Researcher: The target is an MmcQ/YjbR family DNA-binding protein from Oscillospiraceae.

Target sequence: MSRPAQKQRLAAFAQEAFGVLPEYLWADSPGCFVLRHPISKKWFAVFMEVSGRRLGLESGEMVSIVNVKCDPLLIGSLLMEEGFFPAYHMNKSLWISILLDEKTGDKHIASLLEMSYEAVSLKRKKRRGAQEKSGELNP

Starting binder: ELEKFLKKIKKIPSKSAKKLYKKLSNKDFKKQAKKIQKAIDEVTKIMLEVVKEIGKKGSKKERRNAIFLLLDLRRFLKEELKKQ

A model of the two together, with the target as the first chain:
């Protein structure tokens, strides 16, 4: 009878807003999934279960996080906020980790998901020339 | 709705936020999808400058409130765009 966890609510939001479903890419980590832009095919969110100690927390209990792409200039400011951490496993220059412990509300995380989604979108700049950051997101 | 956002944006201690306030106070932009998209782009573009400008003299609470106010405004504008 419990309310869905924040992770599940955000996945439901992403399905409604972007038409995307979780992709489970790591058999050894069944709680870990990615959200992928349906056109560019780039990841814009990576949901994980990690020990709190990996985030620098005092407790070693497992916690849920979501990694989202974020403008490097905004990352510095967000890292000063409670519930925001240097990206776990992802490029720390381009991603940030958000703790899913209900203290950062769904609406705010949804806005960051939208920003990440737009950051990996193929805008009208389809000149596949040079250096795009997209290659770094696809292992 | 938009008026509520404008009142809060006006109070942000940031030159860039004040410029955003002036742009969004233009009553015509809600009537066209193109103008709504431009507003979304401007909100996105200016967040980084607002954060920097508050960080010089603003409190941590003011900074967090401004960040999420602008993210909420961006979300509101995207919902308005969908209605077009």
């Amino acid at each position: 009878m419990s309310r869905p966890a924040q992770k599940q609510r955000l996945a439901a939001f992403a399905q409604e807003a972007f038409g995307v479903l979780p992709e489970y890419l790591w058999a050894d980590s069944p709680g870990c999934f990615v959200l992928r832009h349906p056109i560019s095919k780039k990841w814009f969110a990576v949901f994980m279960e990690v020990s709190g100690r990996r985030l620098g927390l005092e407790s070693g209990e497992m916690v849920s996080i979501v990694n989202v792409k974020c403008d490097p200039l905004l990352i510095g400011s967000l890292l000063m906020e409670e519930g925001f951490f240097p990206a776990y496993h992802m490029n720390k220059s381009l991603w940030i980790s958000i703790l899913l412990d209900e203290k950062t509300g769904d609406k705010h995380i949804a806005s960051l998901l939208e920003m990440s989604y737009e950051a990996v979108s193929l805008k009208r700049k389809k000149r596949r020339g040079a250096q795009e950051k997209s290659g770094e997101l696809n292992p | 709705e938009l008026e509520k956002f404008l009142k809060k944006i006006k109070k942000i201690p940031s030159k860039s936020a004040k410029k955003l306030y002036k742009k969004l106070s233009n009553k015509d932009f809600k009537k066209q999808a193109k103008k709504i998209q431009k507003a979304i782009d401007e909100v996105t573009k200016i967040m980084l400058e607002v954060v920097k400008e508050i960080g010089k003299k603003g409190s941590k609470k003011e900074r967090r409130n401004a960040i999420f106010l602008l993210l909420d405004l961006r979300r509101f504008l995207k919902e308005e765009l969908k209605k077009q």

Modeller: Every structure and binding outcome discussed here is computed, not measured.

Researcher: The binder's I67 packs against target L78. What does I67→F do?

Modeller: It comes out behind the starting design in the prediction, with no reliable placement on the target. The ring may be too bulky here.

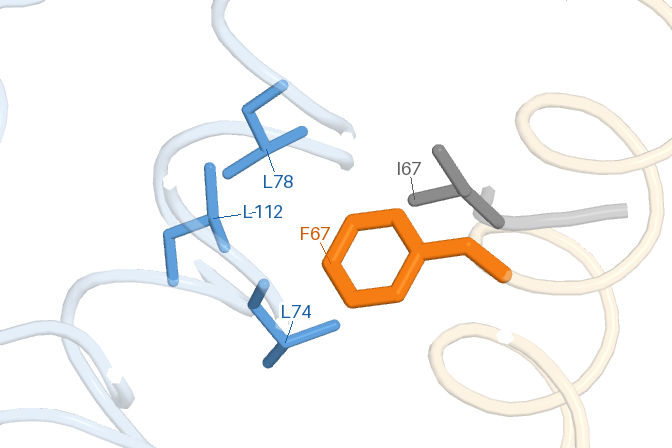
I67→F near target L74, L78 and L112, with the old side chain gray, the new one orange and target residues blue. Each close-up shows one of several predicted models, with close polar atoms joined by dashes; the text goes by what most predictions agree on, which may be fewer bonds.

Researcher: Binder L71 lies against target S111 and L112, with a backbone hydrogen bond to S111. What about L71→A?

Modeller: Predicted affinity is much lower, and the binding mode becomes uncertain. Alanine probably leaves too little nonpolar surface to fill this spot.

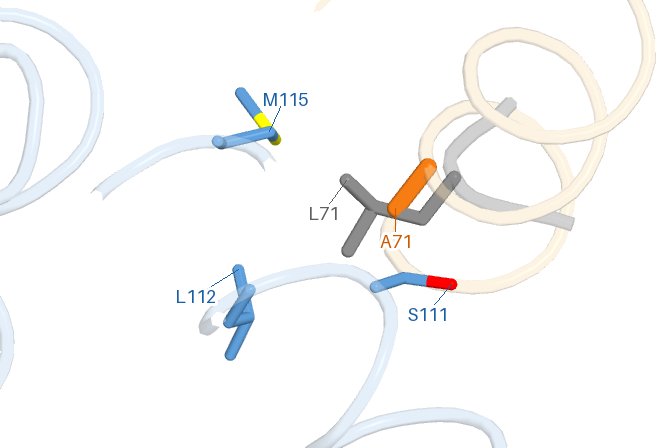
L71→A beside target S111, L112 and M115.

Researcher: And K52→Y, where the lysine rests on target L73?

Modeller: The prediction is essentially unchanged. Tyrosine makes no lasting target contact, so the lysine's packing seems dispensable.

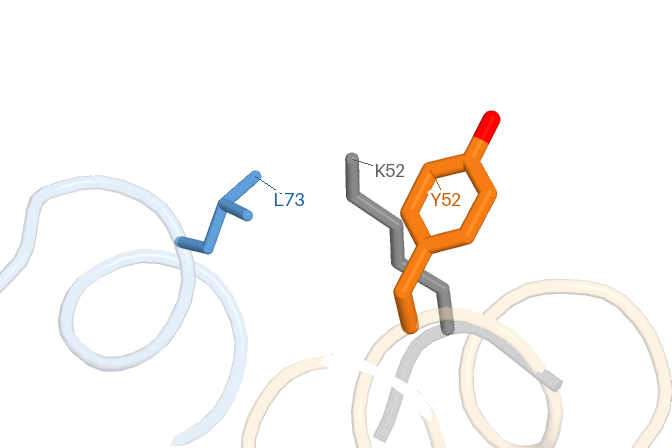
K52→Y beside target L73.

Researcher: Back at the leucine on target S111 and L112, how does L71→V fare?

Modeller: It scores about level with the start, which remains the running best. Valine packs against both residues and target M115, while binder D72 gains a hydrogen bond to S111. A branched hydrophobic side chain apparently suffices where alanine does not.

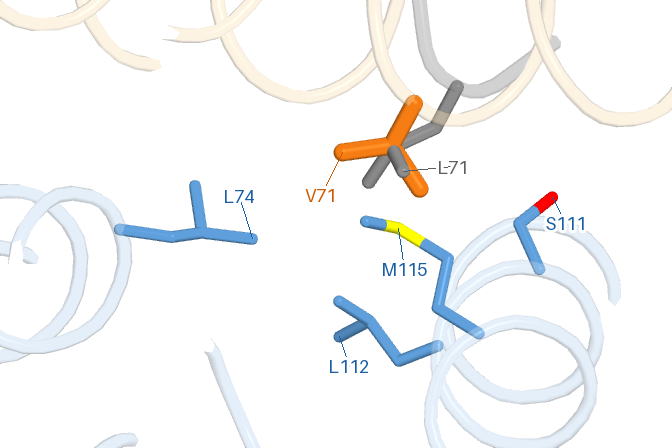
L71→V among target L74, S111, L112 and M115.

Researcher: One candidate combines I67→S and R74→E. The isoleucine contacts target L78, and the arginine grazes target E114, M115 and E118.

Modeller: The pair is predicted to destabilize the complex severely, leaving no dependable pose. Serine gives up hydrophobic packing, and glutamate brings negative charge toward acidic residues. Either or both could be responsible.

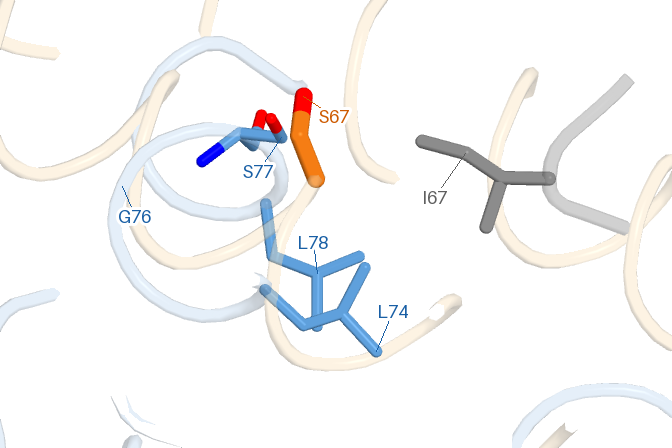
I67→S, with the variant laid onto the earlier pose, near target L74, G76, S77 and L78.

Researcher: Loop residue K60 only brushes target E81. What happens with K60→Q?

Modeller: There is little predicted change. Glutamine packs on target M80 and hydrogen-bonds to its backbone, but binder R63 loses its salt bridge to E81. These effects may cancel.

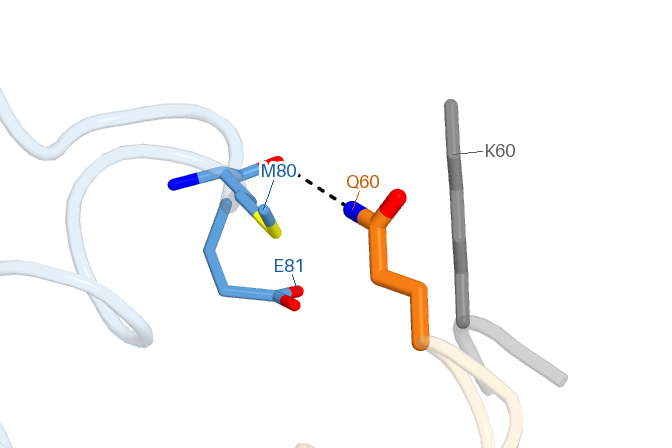
K60→Q near target M80 and E81.

Researcher: What about K30→L with L48→I? K30 has no regular target contact, while L48 sits against target D71, L73 and L74.

Modeller: That candidate scores roughly even. L30 stays out of contact, I48 keeps D71 and L73 but not L74, and the R63 salt bridge disappears. Isoleucine seems an adequate stand-in for leucine.

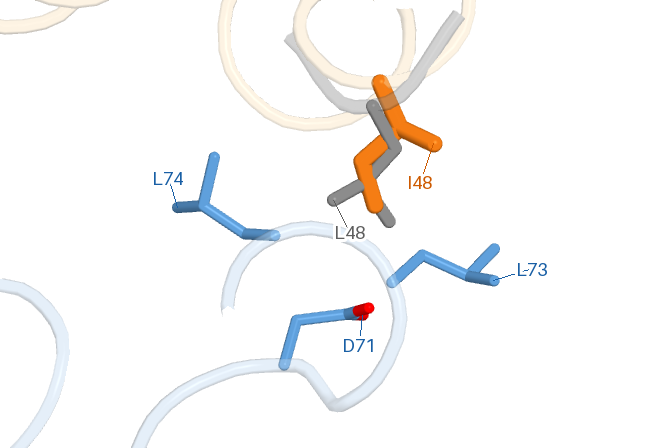
L48→I beside target D71, L73 and L74.

Researcher: Binder R75 touches target F13 and forms a salt bridge with target E114. How does R75→N compare?

Modeller: Predicted affinity holds steady, so the start is still the running best. Asparagine instead packs on target S111 and hydrogen-bonds to it, suggesting that this position can do without a positive charge.

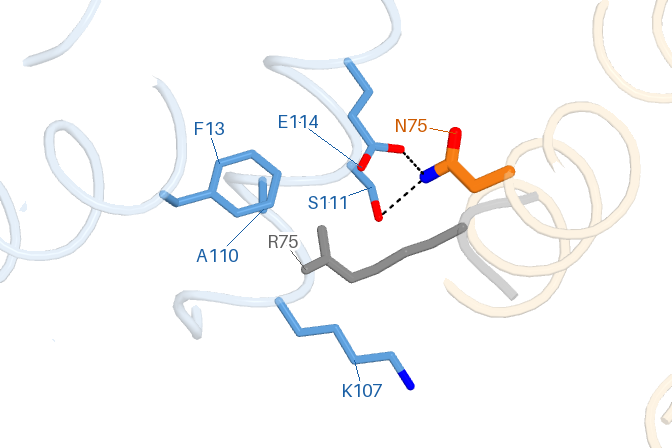
R75→N near target F13, K107, A110, S111 and E114.

Researcher: Neither I54 nor G55, both in the binder's fourth helix, keeps contact with the target. What do I54→Q and G55→N do together?

Modeller: They come out far ahead in the prediction and are carried into a new running best. Neither new residue makes a persistent target contact. Elsewhere, binder V51 gains packing on target L73 and L74, and binder F68 on target E81, while R63 loses its salt bridge. The helix may sit better, but the contacts don't clearly explain the gain, and neither mutation can be credited alone.

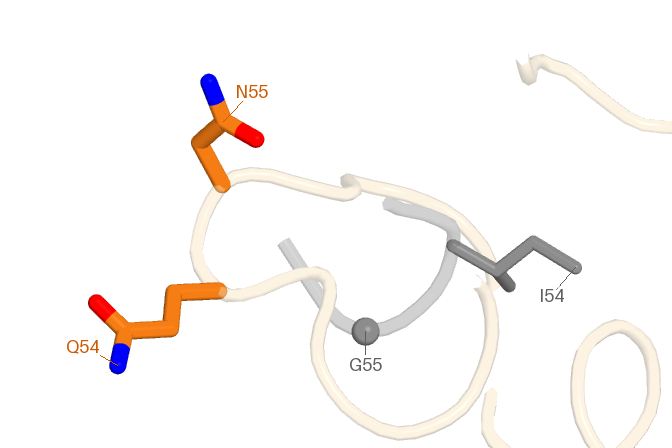
I54→Q and G55→N, with the old binder laid onto the new pose and no target residue close enough to draw.

Researcher: On that design, what about K52→R with F68→L? K52 touches target L73, and F68 lies against target E81, F84 and H108.

Modeller: The combination is computed to be unfavorable. Arginine keeps L73, but leucine retains only H108. Losing the broad ring is a plausible cause, though the pair doesn't isolate it.

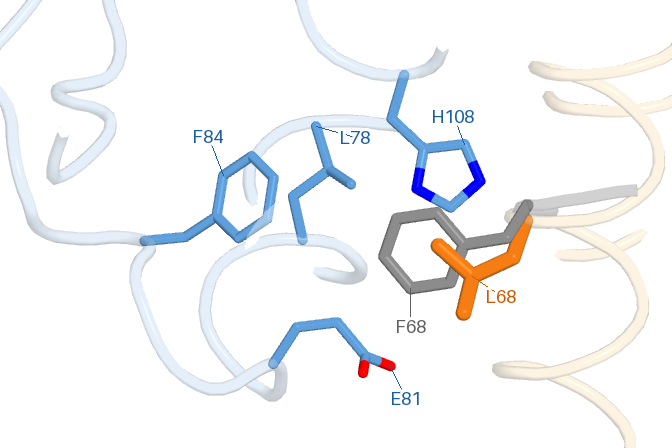
F68→L near target L78, E81, F84 and H108.

Researcher: Binder R74 now forms salt bridges with target E114 and E118 and packs on M115. And R74→N?

Modeller: It scores far below the running best, with no trustworthy docking. A short, neutral amide cannot make those salt bridges. This acidic patch probably needs a long, positive partner, which also fits the earlier glutamate candidate.

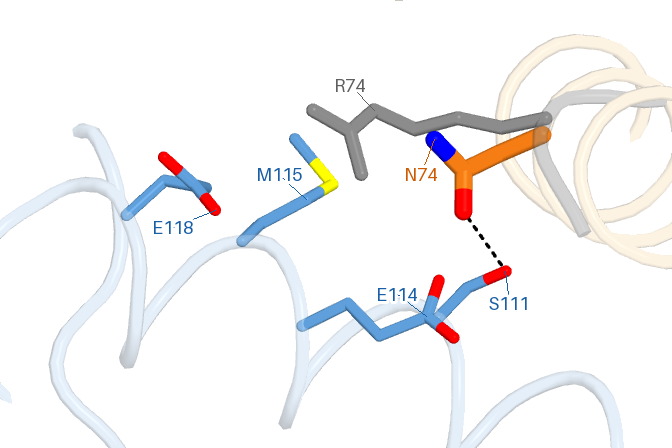
R74→N near target S111, E114, M115 and E118.

Researcher: What does F68→Y do to the ring lying on target E81, F84 and H108?

Modeller: The computed result is about a tie. Tyrosine keeps only H108, while binder R63 gains a hydrogen bond to target S77. Since leucine also kept only H108, contacts alone don't explain the difference between those candidates.

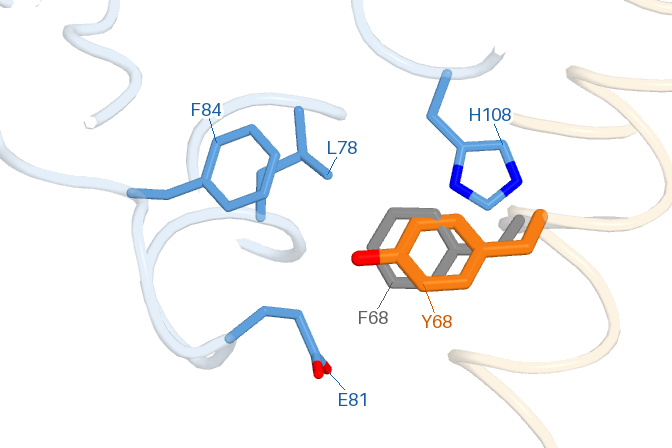
F68→Y near target L78, E81, F84 and H108.

Researcher: In the running best, I67 packs against target L74. How about I67→Y?

Modeller: It is computed to be strongly unfavorable, and the binder finds no convincing position. Both aromatic replacements fall behind, suggesting too little room for a ring.

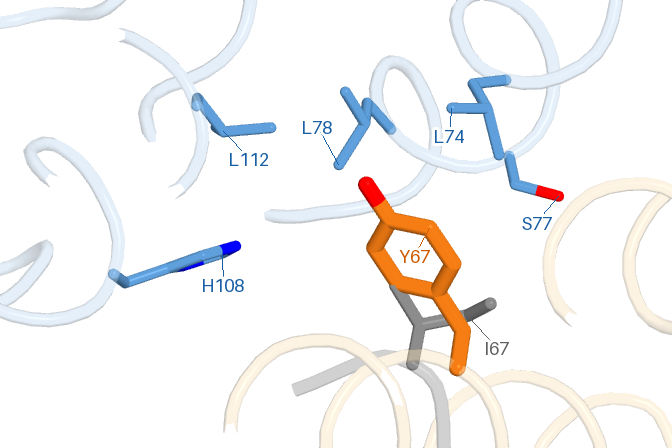
I67→Y among target L74, S77, L78, H108 and L112.

Researcher: And L48→A, where the leucine now contacts target D71?

Modeller: Predicted affinity drops sharply, and the pose shifts. Alanine only skims target L73 and S77. Binder M47 trades target M115 for L74, and V51 loses L73 and L74. A side chain the size of leucine or isoleucine probably holds this helix in place.

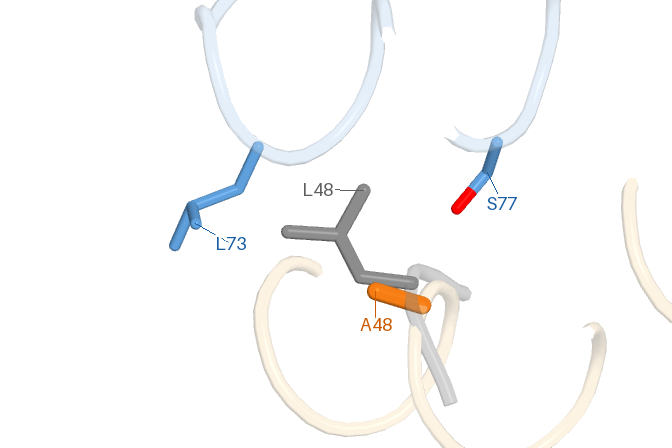
L48→A, with the old binder laid onto the new pose, near target L73 and S77.

Researcher: Binder V51 sits against target L73, L74 and S77. What does V51→A give?

Modeller: It is predicted to stabilize the complex substantially and becomes the running best. Alanine keeps L73 and L74, binder M47 gains L74, and Q54 now hydrogen-bonds to target S77, including its backbone. The smaller side chain likely lets the helix settle closer.

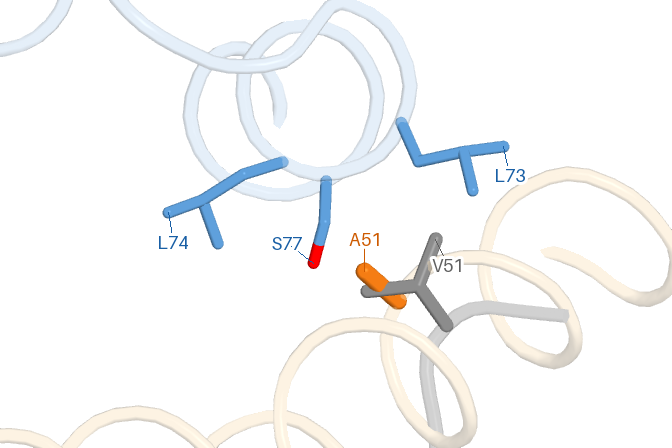
V51→A beside target L73, L74 and S77.

Researcher: R75 now packs on target F13, K107, A110 and S111, still with its salt bridge to E114. What about R75→H?

Modeller: This scores above the running best and is kept. Histidine packs on F13, K107 and S111 and hydrogen-bonds to E114. Its compact ring may fit better, combining packing with polar bonding. The gain comes despite binder E79 now lying near the like-charged E114.

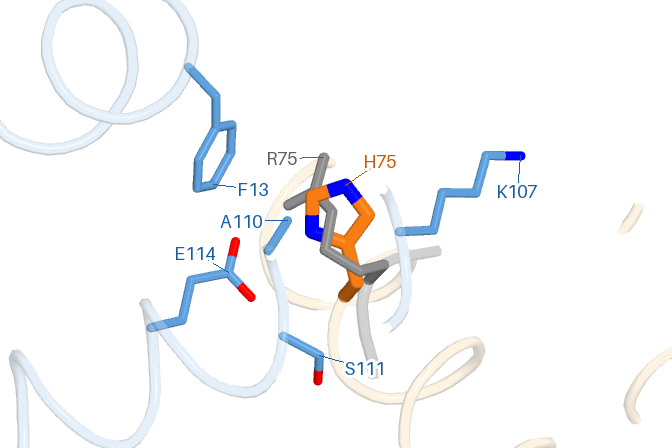
R75→H among target F13, K107, A110, S111 and E114.

Researcher: Loop residue I12 has no consistent target contact. What does I12→Q do?

Modeller: The candidate falls behind in the prediction. Glutamine makes no steady contact either, yet binder Q54 loses its bond to the target S77 backbone, and binder S59 leaves target M80. Any effect is presumably indirect, perhaps through the binder's fold.

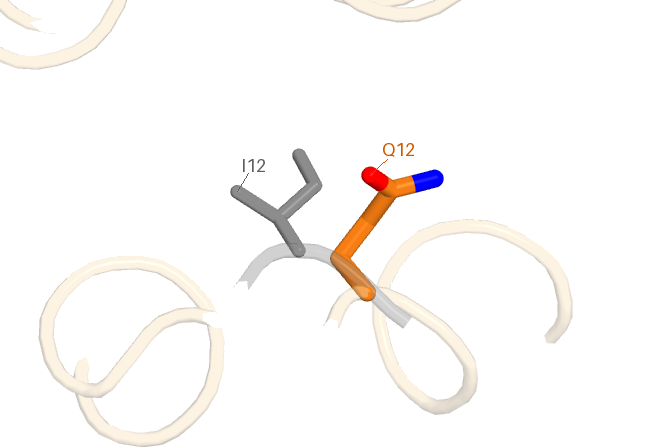
I12→Q, with no target residue close enough to draw.

Researcher: By now, N55 hydrogen-bonds to the backbone of target L73 and S77 and packs on G76. And N55→L?

Modeller: Predicted affinity is lower. Leucine packs on L73 and G76, but its side chain cannot hydrogen-bond, and Q54 also loses its bond to the S77 backbone. This exposed target backbone seems to prefer a polar partner.

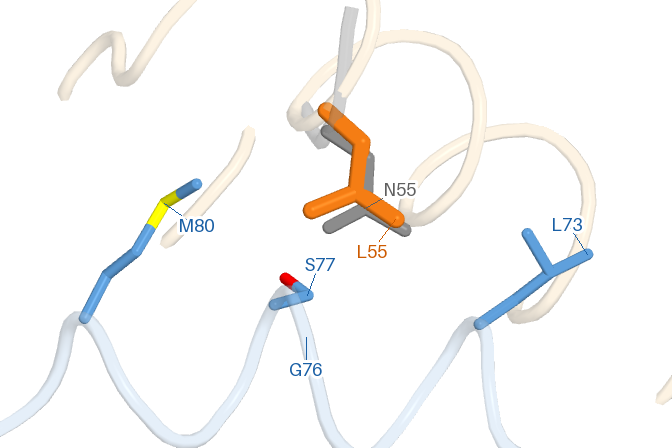
N55→L near target L73, G76, S77 and M80.

Researcher: Binder K82 makes only glancing contact with target E16. How does K82→R fare?

Modeller: It scores about the same and is not kept. Arginine packs on target A17 and forms a salt bridge with E114, while binder L71 loses target H108. New contacts at the edge need not bring a net gain.

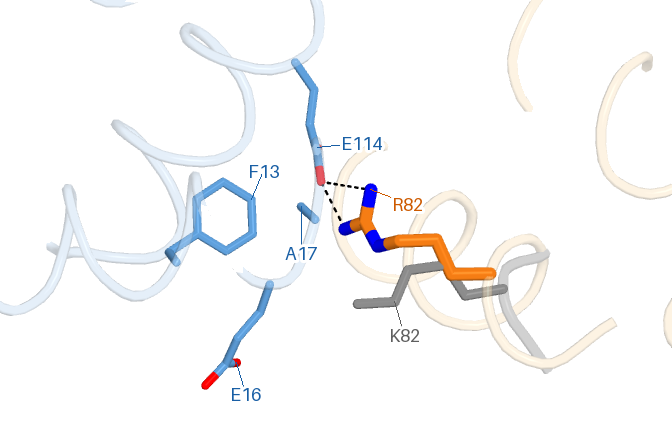
K82→R near target F13, E16, A17 and E114.

Researcher: Which design is best overall?

Modeller: The one carrying V51→A, I54→Q, G55→N and R75→H. It comes out far ahead of the start in the prediction, with a confidently modelled interface.

Its sequence is: ELEKFLKKIKKIPSKSAKKLYKKLSNKDFKKQAKKIQKAIDEVTKIMLEVAKEQNKKGSKKERRNAIFLLLDLRHFLKEELKKQ

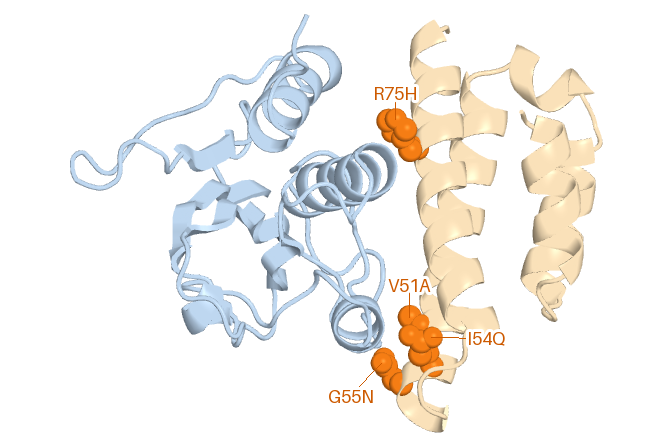
The whole final complex, with the target pale blue, the binder pale orange and side chains that differ from the start as orange spheres.

Researcher: So what does this target want from a binder?

Modeller: The predictions favor two helices with closely fitted hydrophobic side chains flanked by polar ones. Against target L73 and L74, they favor leucine or isoleucine at binder position 48 and a small alanine at 51. The amides of Q54 and N55 supply hydrogen bonds around target S77.

On the other helix, they favor isoleucine at 67, an aromatic ring at 68 against target H108, and leucine or valine at 71 against target S111 and L112. Arginine at 74 suits the acidic patch around target E118, and histidine at 75 suits target F13 and E114.

They argue against alanine at 48 or 71, aromatic rings at 67, leucine at 55 and losing the positive charge at 74. Even away from the interface, swapping the hydrophobic I12 for glutamine carries a predicted cost.